Scientist: The target is a Ferritin/DPS domain-containing protein from Bacillota, possibly a single domain of it: MDKNDLINKLNWFYSLELNQVGFYTSQSKDVNDIYIRKVLERVASVEQQHVNNIADFIKELGGKPTVVGDLLAPVSGRIAGKISGWAGIITMLKININLEQKAMADYKNLIVRVGDKDLFDLLWANLVDEDLHAAWFSNKVKELEALEVE

The starting design is a 69-residue minibinder: SLRELVKKVKDPEDKKRLEKLADLVEKMEAAGFSDELLKSAAKNYYIAAKGSGVYSQDALDAVKEYIDQ

The predicted pose of the binder on its target:
Amino acid sequence: MDKNDLINKLNWFYSLELNQVGFYTSQSKDVNDIYIRKVLERVASVEQQHVNNIADFIKELGGKPTVVGDLLAPVSGRIAGKISGWAGIITMLKININLEQKAMADYKNLIVRVGDKDLFDLLWANLVDEDLHAAWFSNKVKELEALEVE
Amino acid sequence: SLRELVKKVKDPEDKKRLEKLADLVEKMEAAGFSDELLKSAAKNYYIAAKGSGVYSQDALDAVKEYIDQ
Repeated sequence: MDKNDLINKLNWFYSLELNQVGFYTSQSKDVNDIYIRKVLERVASVEQQHVNNIADFIKELGGKPTVVGDLLAPVSGRIAGKISGWAGIITMLKININLEQKAMADYKNLIVRVGDKDLFDLLWANLVDEDLHAAWFSNKVKELEALEVE
Repeated sequence: SLRELVKKVKDPEDKKRLEKLADLVEKMEAAGFSDELLKSAAKNYYIAAKGSGVYSQDALDAVKEYIDQ
């Protein structure tokens, strides 16, 4: 993979992660449940760390961190207004699971093609965080769905 | 193998999650990643997973056993 192709791929992740920061931050402001709000704030903070680390690596390659668009636009319009009640929160968390799973798939596709140890470590750390975020969201959906059925 | 160790995990959602991790480890093996790199990556996963609180102890133990092989 040549350097310019790699920089283009990393700018895709930079943009996705930056969009995720804004998305989760917005959700944290709209959710009534204090515990879920704090988790969303933590997740957004972790995504900001991903953004910063990707940006640093792009610069080391001689590239410029560049936003290539709003990669969440197709799904972000489904969360409108105040997020309240367990049904609204369940819908939000299911969207988040899908976004985390898409990010993981893209990281998995890149990580098997990299030979550089520092790049592997960066991509692996980000992939692990996405996986654990999806696990948390999934466990919470299961918990809330059990409560809603009663 | 990680896949074999994951079979012992009791919680079905933990098991499914770790089966996906095993899929990724096997994909990296097929791509020529060394056992040492895979164990290092699994150790990083274990530390993060333990800190996250999303997994049961037997799920964490399965990953740790893989690391220690």

Where does it sit?

Colleague: Its second and third helices and nearby loops cover a mostly helical patch of the target, including hydrophobic Val112, Phe120, Trp124 and Leu127 and polar Asp131 and Asn139. All structures and binding effects here are model predictions, so experiments might show something different.

Scientist: Each variant is compared with the parent, the best design so far, and every swap is in the binder. What does p.Ser56Asn do, at a loop serine with no lasting target contact?

Colleague: Predicted affinity is higher, and this variant becomes the parent. The asparagine makes no lasting contact either, so the interface doesn't explain the gain.

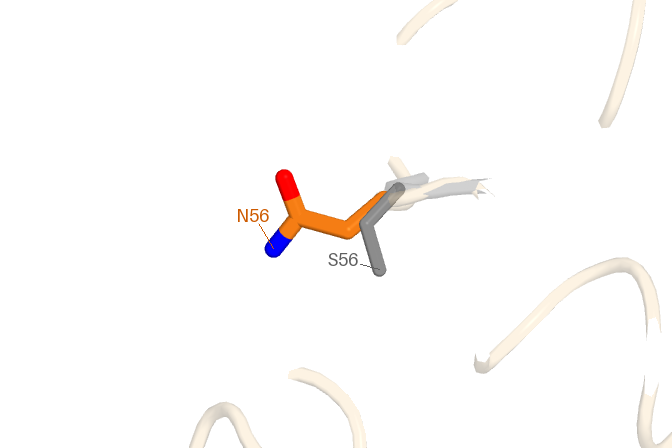
The p.Ser56Asn site has no target residue close enough to draw; close-ups show the old side chain gray, the new one orange and target residues blue. Each close-up shows one of several predicted models, with close polar atoms joined by dashes; only those that persist from model to model count as bonds in the text.

Scientist: Next door, Tyr55 grazes the target's Asp131 and Leu132. What about p.Tyr55Leu?

Colleague: Predicted affinity is much lower, and the binder can't be placed reliably. Such light contacts hardly account for that, though the tyrosine may help shape its loop.

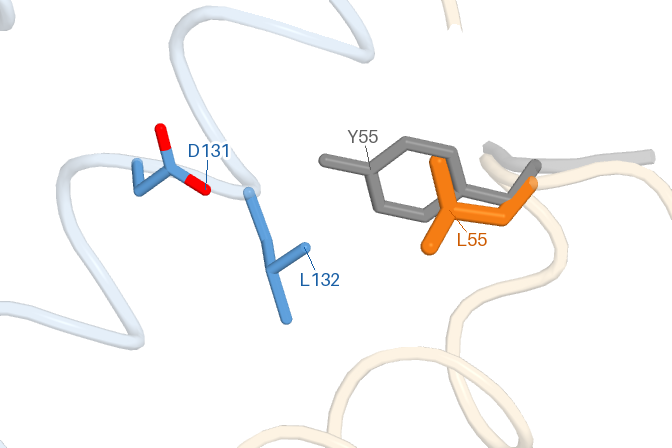
The p.Tyr55Leu swap with target Asp131 and Leu132.

Scientist: Lys27, in the second helix, only brushes the target's Val112. How does p.Lys27Phe fare?

Colleague: It has far lower predicted affinity, with no dependable binding position. A rigid hydrophobic ring may suit this spot less well than a flexible, charged chain.

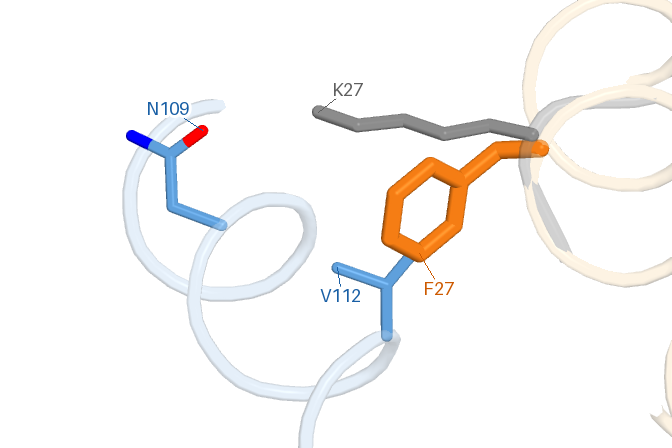
The p.Lys27Phe variant laid onto the parent's pose, with target Asn109 and Val112.

Scientist: And p.Tyr55Phe, at the tyrosine that grazes target Asp131 and Leu132?

Colleague: Again, predicted affinity is much lower. Phenylalanine still skims Leu132 but no longer reaches Asp131. Only the hydroxyl is missing, so that group seems to matter, although the parent shows no hydrogen bond from it to the target.

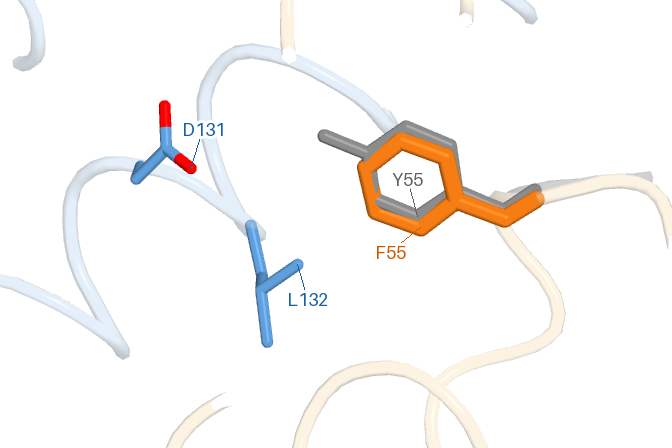
The p.Tyr55Phe swap with target Asp131 and Leu132.

Scientist: In the third helix, Leu37 rests against the target's Lys117 and Phe120. What happens with p.Leu37Met?

Colleague: The swap lowers predicted affinity. Methionine keeps Phe120 but loses Lys117, so branched leucine probably fills this space better than an unbranched chain.

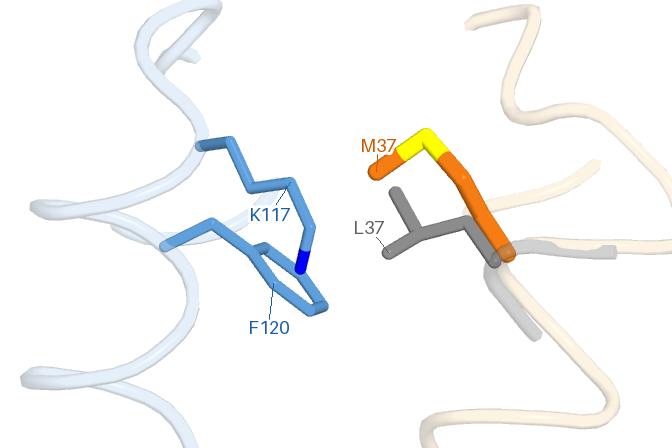
The p.Leu37Met swap with target Lys117 and Phe120.

Scientist: Phe33, in a loop, lies against the target's Val112 and Phe120. What does p.Phe33Tyr give?

Colleague: Lower predicted affinity. Tyrosine keeps both contacts and adds hydrogen bonds to the backbone of target Ile111 and Val114. Those may not repay the cost of pulling a hydroxyl out of water and fitting it in.

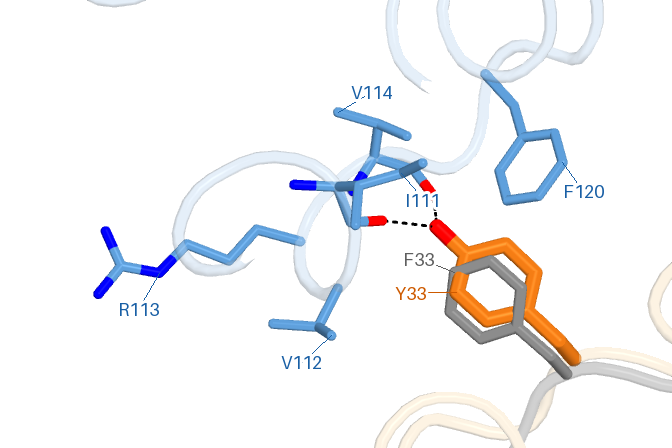
The p.Phe33Tyr swap with target Ile111, Val112, Arg113, Val114 and Phe120.

Scientist: Met28, in the second helix, meets the target's Phe120 and Trp124. How about p.Met28Trp?

Colleague: Predicted affinity ends up far lower. Tryptophan keeps both and reaches target Ile111, but elsewhere binder Leu24 loses Leu127, Phe33 loses Val112, and Val54 loses its backbone hydrogen bond to Asn139. The bulky double ring likely pushes the binder out of position.

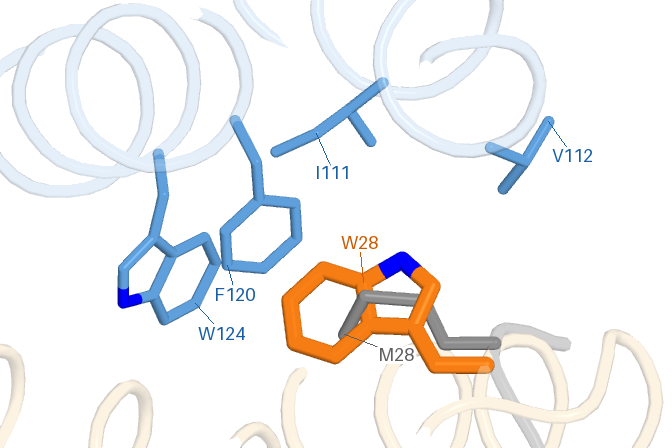
The p.Met28Trp swap with target Ile111, Val112, Phe120 and Trp124.

Scientist: One helical turn earlier, Leu24 touches the target's Lys108, Trp124 and Leu127. What comes of p.Leu24Ala?

Colleague: Much lower predicted affinity, and the binder's placement becomes uncertain. Alanine's methyl group presumably cannot span those residues, leaving a gap in the hydrophobic center of the interface.

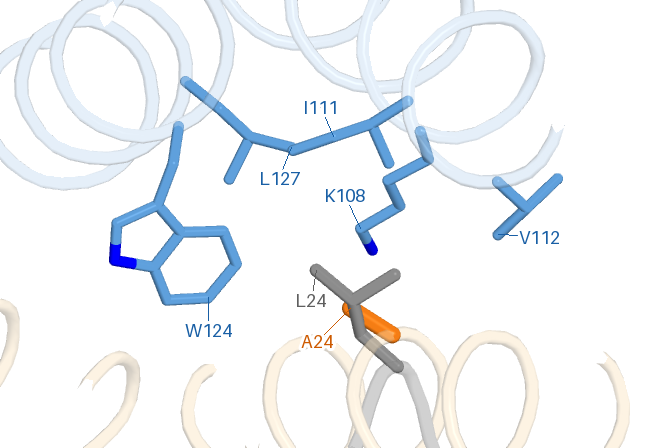
The p.Leu24Ala swap with target Lys108, Ile111, Val112, Trp124 and Leu127.

Scientist: Arg17, on the same helix, leans on target Ala135 and hydrogen-bonds to its backbone and to Asn139. And p.Arg17Lys?

Colleague: Predicted affinity is far lower, without a trustworthy arrangement of the complex. Lysine preserves the charge, so what counts is probably arginine's reach and its flat guanidinium group, which can serve several hydrogen-bond partners at once.

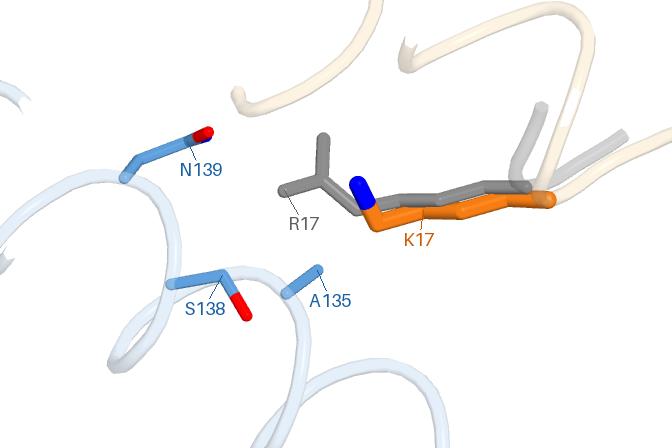
The p.Arg17Lys swap with target Ala135, Ser138 and Asn139.

Scientist: Asn44, in the third helix, has just a glancing contact with target Trp124. What does p.Asn44Lys do?

Colleague: Predicted affinity is much higher, making this the new parent. Lysine lies against Trp124 and forms a salt bridge with the target's Asp121. Its long hydrocarbon stem suits the ring and its charged tip suits the acid, which apparently outweighs being near the target's positive Lys117.

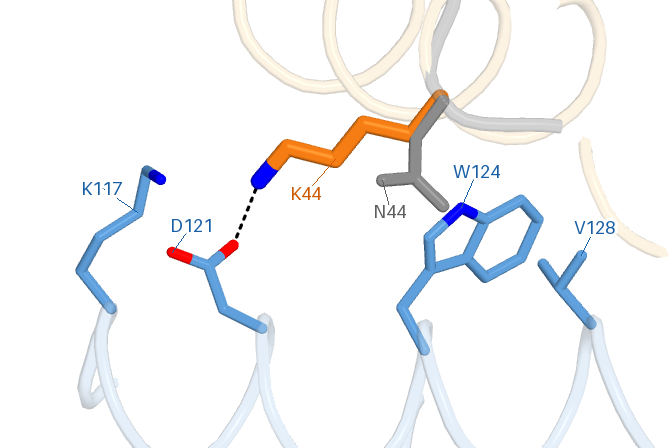
The p.Asn44Lys swap with target Lys117, Asp121, Trp124 and Val128.

Scientist: In this parent, Tyr55 still grazes target Asp131 and Leu132. How does p.Tyr55Leu behave here?

Colleague: Its predicted affinity is lower, and leucine holds no lasting target contact. Binder Asp11 gains a salt bridge to target Lys142, while Arg17 settles against Asp131 and forms another. However, binder Glu13 loses Lys142, Arg17 loses its bond to Asn139, and Tyr45 leaves Trp124. That shuffle suggests Tyr55 helps set how the binder sits.

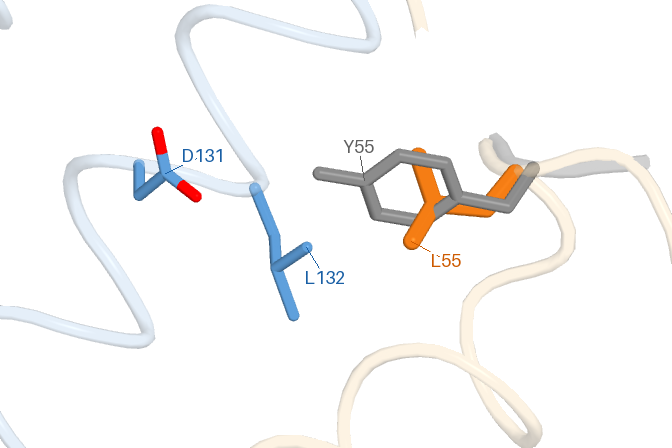
The p.Tyr55Leu swap in the Lys44 parent, with target Asp131 and Leu132.

Scientist: Leu21, in the second helix, touches the target's Trp124. What about p.Leu21Lys?

Colleague: Predicted affinity is about the same, so the parent stays. Lysine trades Trp124 for contact and a salt bridge with target Asp131. Binder Met28 gains Ile111 and Tyr45 gains Leu132, while Leu24 loses Leu127 and Tyr45 loses Trp124. The gains and losses seem to cancel.

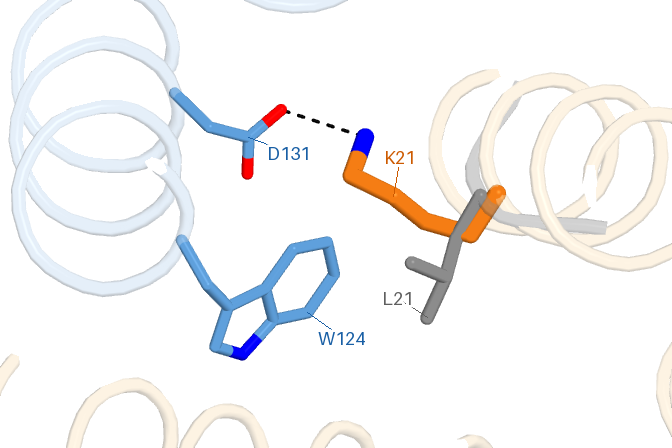
The p.Leu21Lys swap with target Trp124 and Asp131.

Scientist: Tyr45, in the third helix, lies across target Trp124, Val128 and Asp131, hydrogen-bonding to the aspartate. What follows from p.Tyr45Asn?

Colleague: Far lower predicted affinity, and no reliable docking position. Asparagine can form hydrogen bonds, but it is probably too short to reach Asp131 and has no ring to cover the hydrophobic surface.

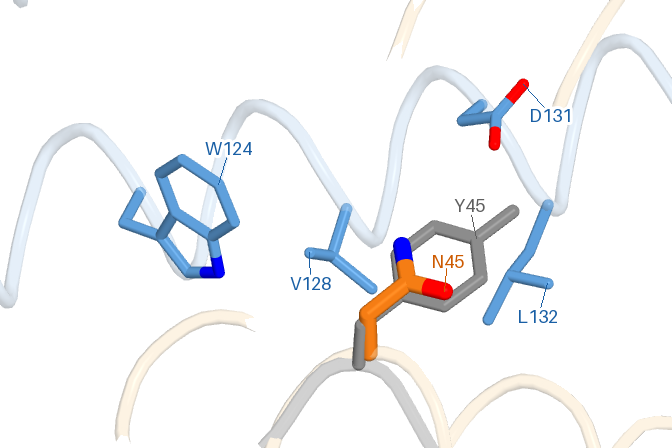
The p.Tyr45Asn swap with target Trp124, Val128, Asp131 and Leu132.

Scientist: Back at Met28, which meets target Phe120 and Trp124, what does p.Met28Phe bring?

Colleague: Little change in predicted affinity, and it isn't carried forward. Phenylalanine keeps both contacts and adds target Ile111 and Val112, with no evident benefit. There seems to be room for one ring but not tryptophan's two, although those swaps have different parents.

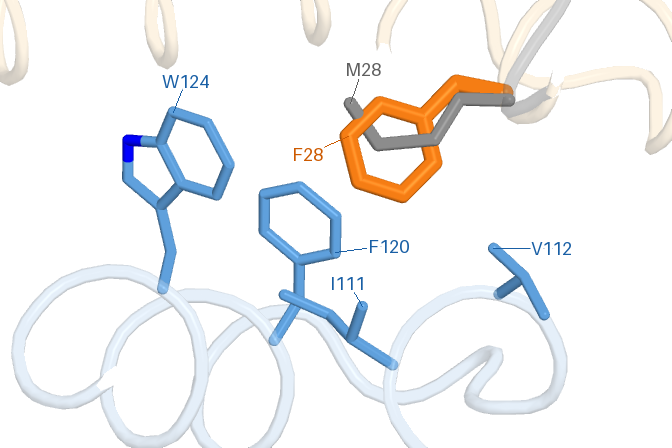
The p.Met28Phe swap with target Ile111, Val112, Phe120 and Trp124.

Scientist: And p.Phe33Leu, where the ring touches target Val112 and Phe120?

Colleague: Predicted affinity stays roughly level. Leucine holds on to Phe120 and lets go of Val112, suggesting that the latter contact contributes little.

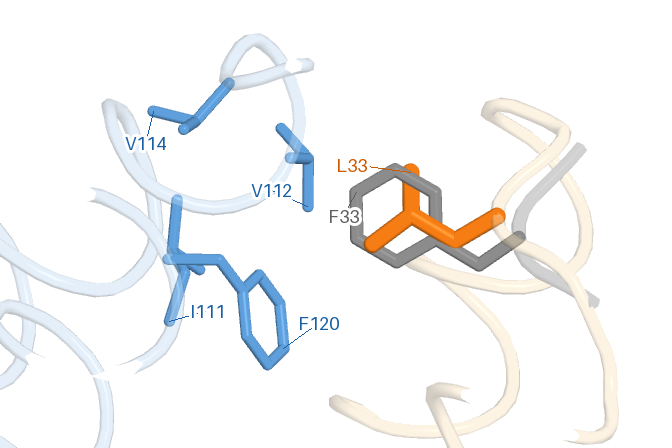
The p.Phe33Leu swap with target Ile111, Val112, Val114 and Phe120.

Scientist: What does p.Phe33Ala do to that same phenylalanine, beside target Val112 and Phe120?

Colleague: It leaves predicted affinity essentially unchanged, and the parent keeps Phe33. Alanine has no persistent target contact, so the ring looks dispensable here. Tyrosine's penalty in the earlier parent thus probably comes from accommodating its hydroxyl.

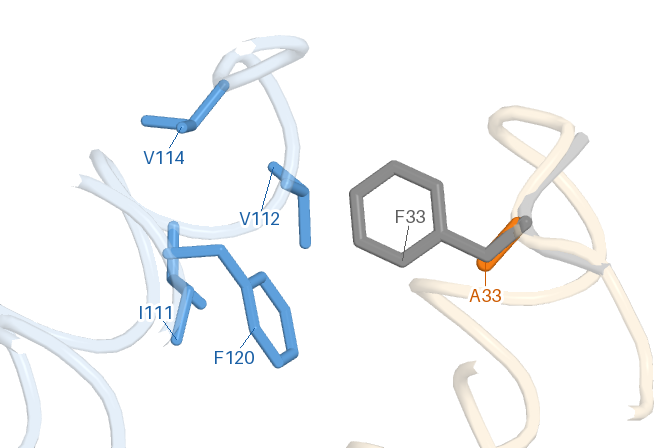
The p.Phe33Ala swap with target Ile111, Val112, Val114 and Phe120.

Scientist: Lys27 still only brushes target Val112. How does p.Lys27Leu compare?

Colleague: Predicted affinity is lower than the parent's. Leucine sits against target Lys108, and that contact doesn't explain the drop. With phenylalanine also losing ground, this position may prefer a charged, water-compatible side chain.

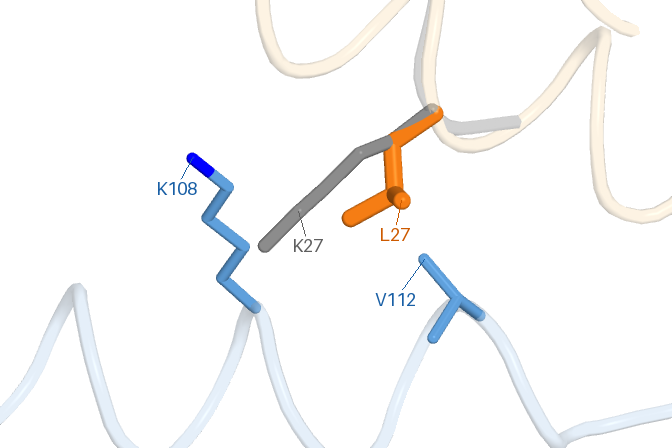
The p.Lys27Leu swap with target Lys108 and Val112.

Scientist: Which design comes out best overall?

Colleague: The one carrying p.Ser56Asn and p.Asn44Lys, with a confidently modelled interface and much higher predicted affinity than the start: SLRELVKKVKDPEDKKRLEKLADLVEKMEAAGFSDELLKSAAKKYYIAAKGSGVYNQDALDAVKEYIDQ

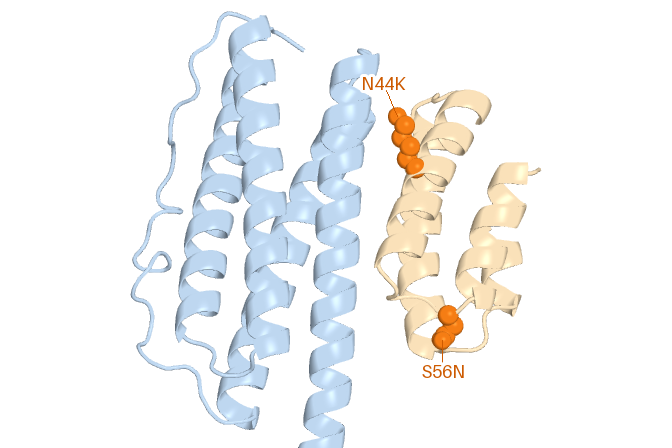
The whole final complex, with the target pale blue, the binder pale orange and side chains that differ from the start as orange spheres.

Scientist: So what does this target want from a binder?

Colleague: The predictions favor hydrophobic cover over the target's Phe120 and Trp124, bordered by polar groups with enough reach. In the binder, that means leucine at 24 and 37, methionine or phenylalanine at 28, and tyrosine at 45 to span Trp124 and Val128 while bonding to Asp131. They favor Arg17 for target Ala135 and Asn139, and Lys44 for Trp124 and Asp121. Binder Ala41 and Val54 add backbone hydrogen bonds to Trp124 and Asn139, though no variant tests them.

They also favor binder Lys27, Tyr55 and Asn56, despite little or no target contact. Position 21 tolerates lysine, and 33 tolerates leucine or alanine. Avoid shrinking 24 or 45, lysine at 17, hydrophobic swaps at 27, tryptophan at 28, tyrosine at 33, methionine at 37 and losing the hydroxyl at 55. Extra contacts alone don't guarantee higher predicted affinity.